The target is a DUF7426 domain-containing protein from Actinomycetes.

Its sequence: MGAVDFAEWAAPGLELTFGGRTYVVQPPSVAAGRQILAAAIRGEVALGWVPGPVPPEVQEVLDSIGDNHPGLGRDVYEQMVADDVPQASIDRMAYYAVFYWARGREYATNLARLLWSTEGLSGGEKQGPKG

The starting nanobody: QVQLQESGGGLVQPGGSLRLSCAASGYTSSIGQMSWVRQAPGEGREWVSAILLLNGTIYYADSVKGRFTIARDNVKNTLYLLMDSLKSDDTAVYYCARHEPVIRRFGMRVIWGQGTQVTVSS

Here is the predicted structure of the unmutated complex.
């Protein structure tokens, strides 16, 4: 029985387009996935989707995140910084990515629309970041 | 910046009633939750009740269920706690709290009022 090359069925990355560039976030590792879920839970408490307080076991995982960005990963975060992406835009993409990995595209997109309204963004002739 | 101010505390006999108010000022949004938390002398803070701001879902701690009612007036940006059938062990400083998302680092900010004293004694 031969080995199966699973690469063609591997989960796709998350593509984030900003400033004429596309950043491809790789699917998280198991360790990053735990941190992503904990971050999503804290976010849901803060957003008022579920009552608080944050469960203690979730808080322990949150404490392990430190200065990392588990939703984007270090490589993508560092590339965004090197490309001079505004801090507020990095923060929003990181927030989106956490919910994307934890809850899926529809959830993350609905949340982004709730929080940040896409009014004022134009397609076509003028593509790119705000400001 | 949101600021919270409680009022309506006081001295009441067992079996009595009080209504606490928490006025919110500054920028507010329909995102987050508001809650009542109490702290009895020499004890930690105890969560009492919460209302989720987007959909209005309400939660109570078992110790107050059936006796306390949380309500919100969106026009006045005021949260209420109606306390009925008060007992001596309800004596505490009652704080209003608001949980808000902090987008940076997936954070959460808890904004506290200064508290209002409720004393239940004969």

Every structure and every change in binding here comes from computation, not measurement.

We begin with N55L, numbering straight along each chain. The nanobody's N55 sits in CDR2 and has no lasting contact with the target. Computed binding goes up, so this mutant becomes the template, the design we build on. The leucine finds no steady partner either, which leaves the gain unexplained by contacts.

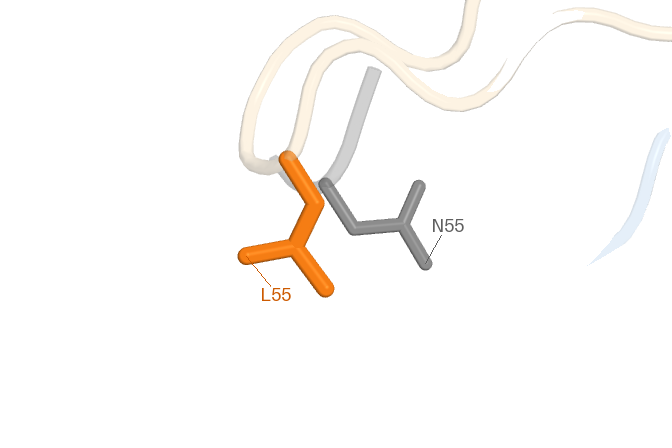
N55L, with the old side chain gray and the new one orange; target residues, blue in these close-ups, are too distant to appear here. The close-ups each come from a single predicted structure, whose polar contacts are dashed; the description keeps to bonds found in a majority of the models.

In CDR3, F106M replaces a ring that lies against the target's A39, A94, Y95 and V98, while its backbone hydrogen-bonds to R42. The swap is predicted to stabilize the complex, and we keep it. Methionine trades A94 for F99 and retains the rest; elsewhere, the nanobody's Y27 picks up target G128. A flexible hydrophobic chain may fit this largely nonpolar patch better than a rigid ring.

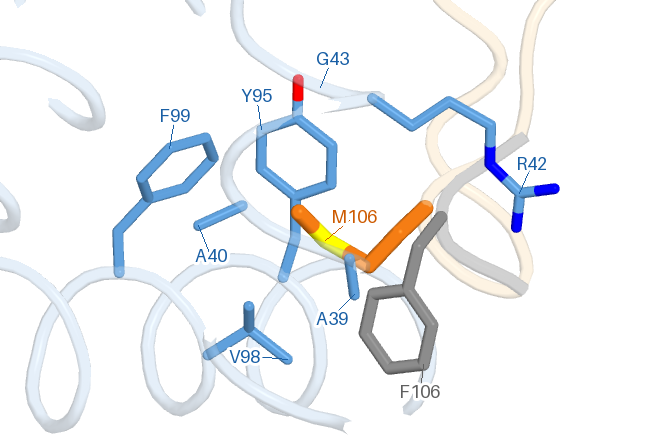
F106M among target residues A39, R42, Y95, V98 and F99.

Nearby, I103L alters a residue resting on the target's D91, R92, Y95 and W116. Computed binding goes down, and isoleucine stays. Leucine holds Y95 and W116 but loses D91 and R92, and the nanobody's Y27 leaves target Q127 and G128. These side chains are the same size, so where they branch probably matters.

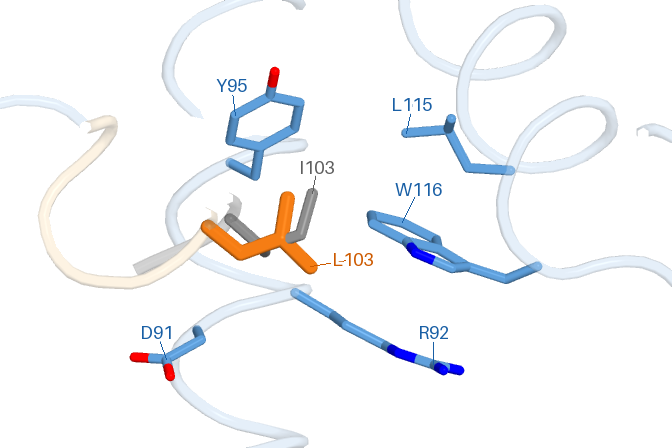
I103L with target D91, R92, Y95 and W116.

Over in CDR1, G32Y changes a glycine whose backbone hydrogen-bonds to the backbone of target L47. Computed binding falls sharply, so the template is unchanged. The mutant cannot be placed reliably on the target. Backbones this close likely leave no space for a ring.

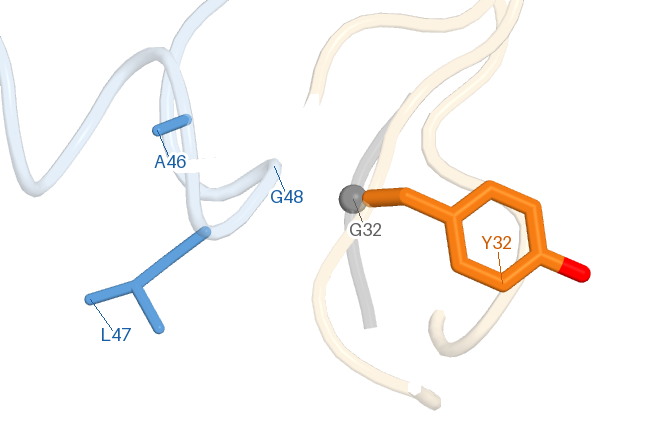
G32Y laid onto the template's pose, beside target A46, L47 and G48.

Next is R104F, at a CDR3 arginine that leans on the target's Q87 and D91. This is predicted to destabilize the complex, and we set it aside. Phenylalanine only grazes D91; a nonpolar ring is presumably a poor partner for a polar, acidic spot.

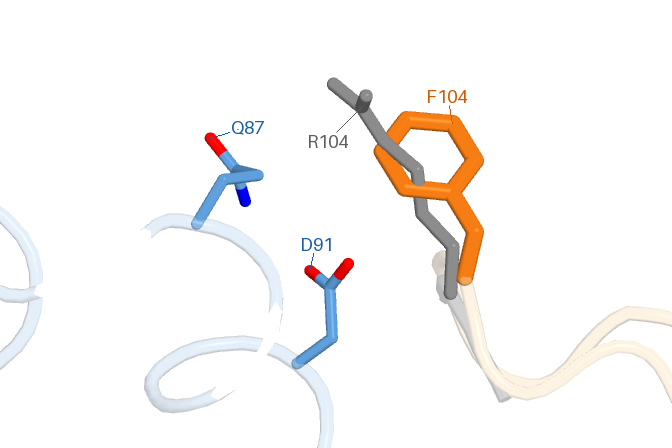
R104F next to target Q87 and D91.

With G32D, we return to the glycine bonded to target L47, now trying a smaller, charged side chain. Computed binding goes far down, and glycine remains. No dependable bound arrangement emerges. Since tyrosine and aspartate fare alike, the position probably needs glycine's tiny size or its backbone freedom.

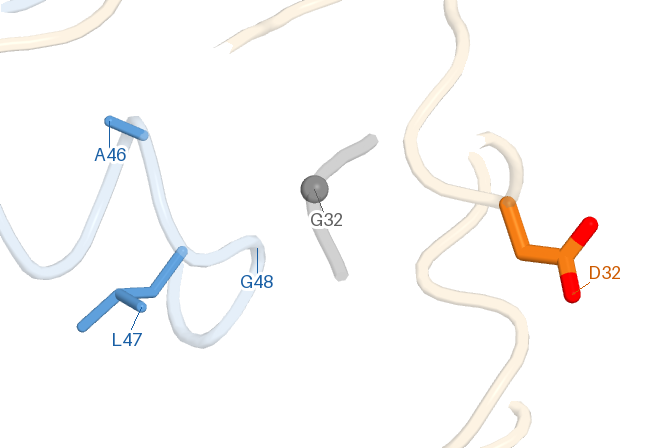
G32D laid onto the template's pose, with target A46, L47 and G48.

One residue earlier, I31Y replaces an isoleucine that contacts target L47. The swap lowers computed binding and is dropped. Tyrosine instead meets the target's L114 and L115, hydrogen-bonding to the L114 backbone, while the nanobody's Y27 loses target Q127 and G128. The new contacts apparently do not make up for leaving L47.

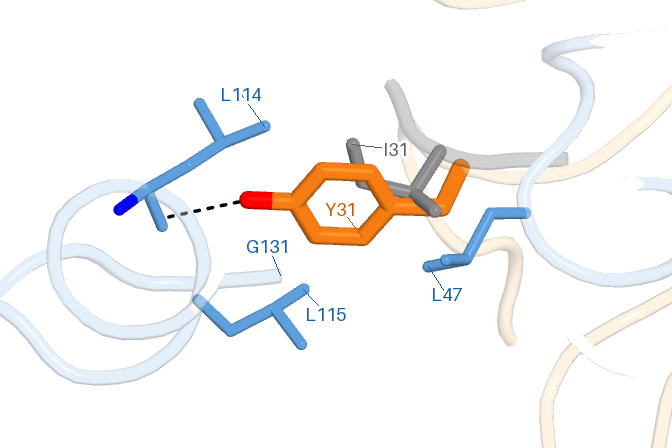
I31Y with target L47, L114 and L115.

In CDR2, L52D puts a carboxylate where leucine sits against the target's G48 and V50. It is predicted to destabilize the complex greatly, so leucine stays. There is no trustworthy pose to inspect, but burying a charge against this nonpolar stretch of loop is likely costly.

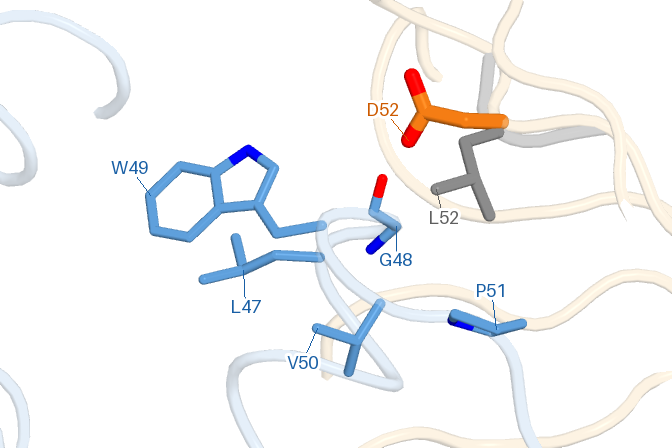
L52D laid onto the template's pose, along target residues L47 to P51.

The Y27T mutant removes a CDR1 ring that touches Q127, G128 and P129 near the target's C-terminus. Computed binding is about the same, and the template keeps tyrosine. Threonine makes no persistent contact, suggesting that those tail interactions contribute little.

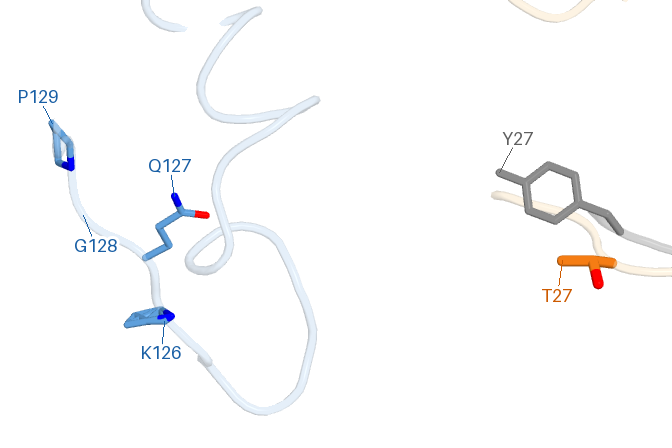
Y27T near target K126, Q127, G128 and P129.

Now take G107R, at a CDR3 glycine that just brushes the target's R42 and A46. Computed binding drops steeply, and we discard the swap. The mutant has no convincing placement. Arginine may crowd the interface, repel R42 or distort a turn that needs glycine.

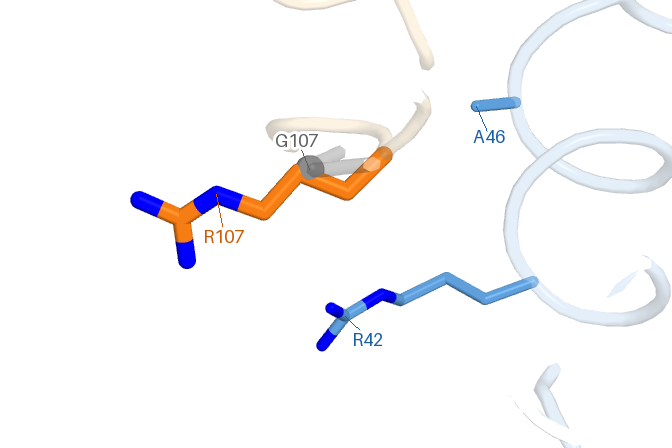
G107R laid onto the template's pose, by target R42 and A46.

L54Y changes a CDR2 leucine that just brushes the target's W49 and L114. Computed binding rises, making this the new template. Tyrosine settles against both residues, and the nanobody's L55 now reaches W49 too, though its Y27 loses target G128. The larger ring plausibly fills a gap that leucine leaves open.

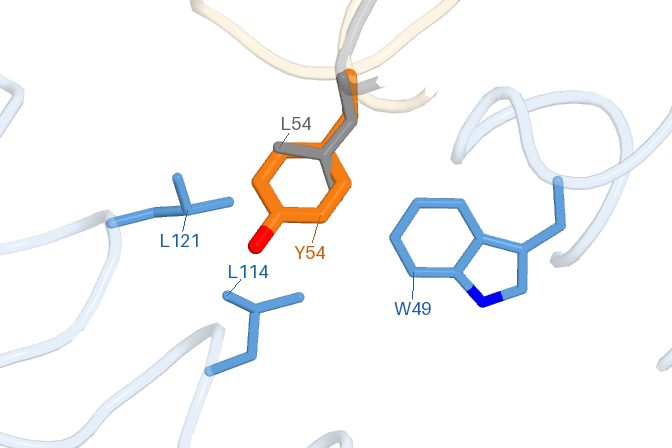
L54Y with target W49, L114 and L121.

Back in CDR3, R105T shortens an arginine that lies along target D67 and hydrogen-bonds to its backbone, while its own backbone bonds to target R42. The complex is predicted to be much less stable, so arginine stays. Threonine keeps only a faint touch on R42, and the nanobody's R104 loses target Q87 and its salt bridge to D91. The long side chain may anchor this part of the loop.

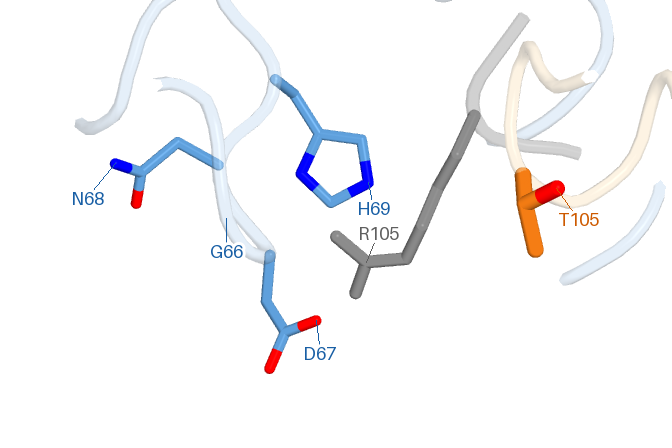
R105T beside target G66, D67, N68 and H69.

In the same loop, P101W replaces a proline nestled against the target's A46 and L47. We see a large fall in computed binding and retain proline. No reliable pose is found. Tryptophan is probably too bulky here, and the loop may also miss proline's rigidity.

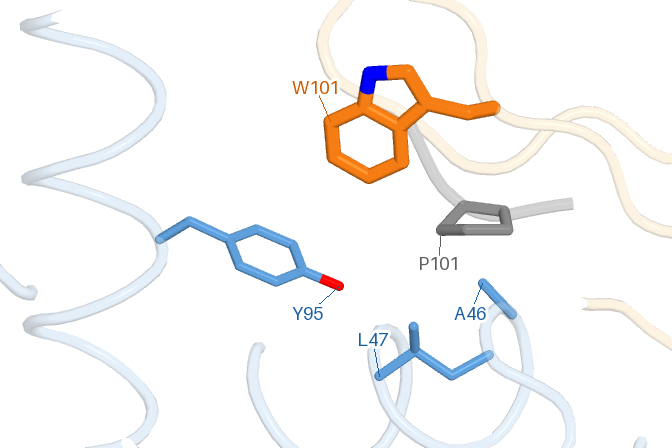
P101W laid onto the template's pose, with target A46, L47 and Y95.

R104G removes a side chain that, in the current template, contacts target Q87 and forms a salt bridge with D91. Computed binding declines, and the swap is left behind. Glycine hardly reaches D91. Both a ring and no side chain do worse than arginine, which points to its charge and reach.

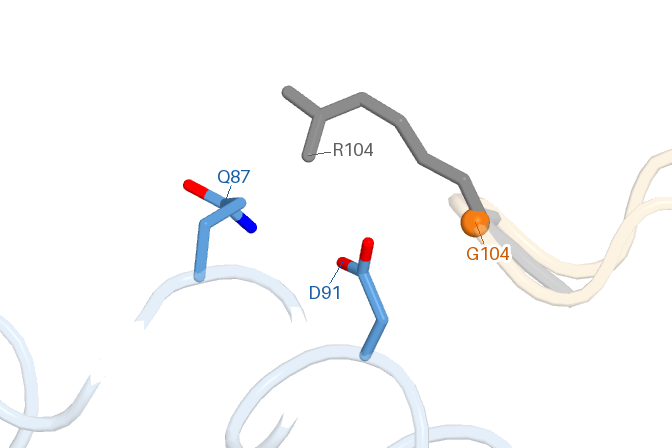
R104G next to target Q87 and D91.

Y27F takes the hydroxyl off the CDR1 tyrosine, which now rests on target E125. Computed binding holds roughly steady, and the template stands. Phenylalanine has no stable partner, while the nanobody's L52 gains target W49. As with threonine, this position seems to matter little.

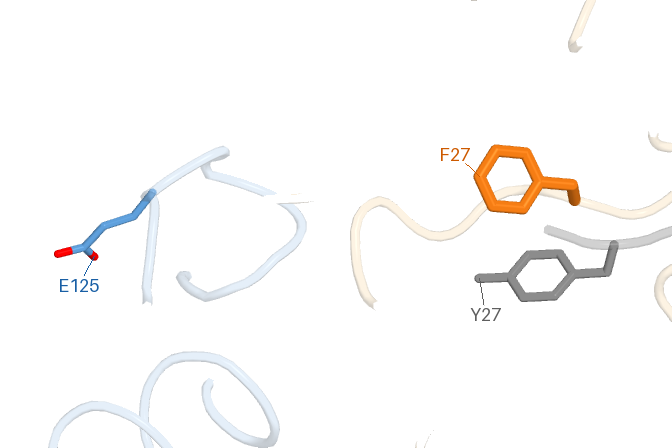
Y27F near target E125.

I31Q puts a polar amide where isoleucine touches the target's L47 and L121. The swap is predicted to destabilize the complex severely and is not kept. Glutamine contacts target L115 instead, and the nanobody's L52 again gains target W49. Both replacements at position 31 abandon L47; glutamine may fare worse than tyrosine because it offers these leucines less nonpolar surface.

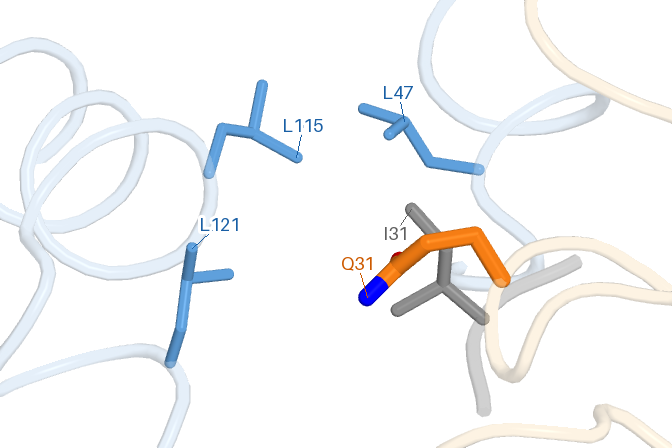
I31Q among target L47, L115 and L121.

The best design overall carries N55L, F106M and L54Y, and its computed binding is far above that of the start.

Its sequence: QVQLQESGGGLVQPGGSLRLSCAASGYTSSIGQMSWVRQAPGEGREWVSAILLYLGTIYYADSVKGRFTIARDNVKNTLYLLMDSLKSDDTAVYYCARHEPVIRRMGMRVIWGQGTQVTVSS

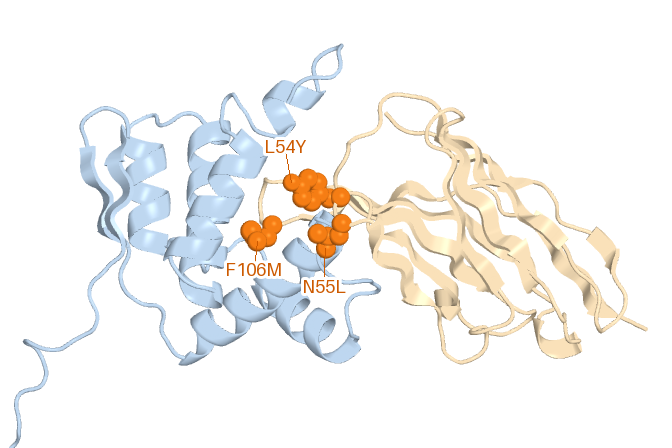
The whole final complex, with the target pale blue, the nanobody pale orange and the side chains that differ from the start as orange spheres.

So what does this target want? Around its V45 to G52 stretch, the predictions favor a close, mostly nonpolar fit from the nanobody: isoleucine at 31, glycine at 32 for the backbone pairing, leucine at 52 and proline at 101. They also prefer tyrosine at 54 and leucine at 55, both against target W49. The nanobody's Q33 hydrogen-bonds to the backbone of this stretch, and its Y59 and M108 add contacts, though these positions are untested.

Along the rest of CDR3, the predictions favor isoleucine at 103 and flexible methionine at 106, on the helical surface around target Y95. They call for arginines at 104 and 105, facing the target's D91 and D67. Position 27 appears tolerant. They argue against adding side chains at 32 or 107, bulk at 101, a negative charge at 52 or polar groups at 31, and against giving up either arginine.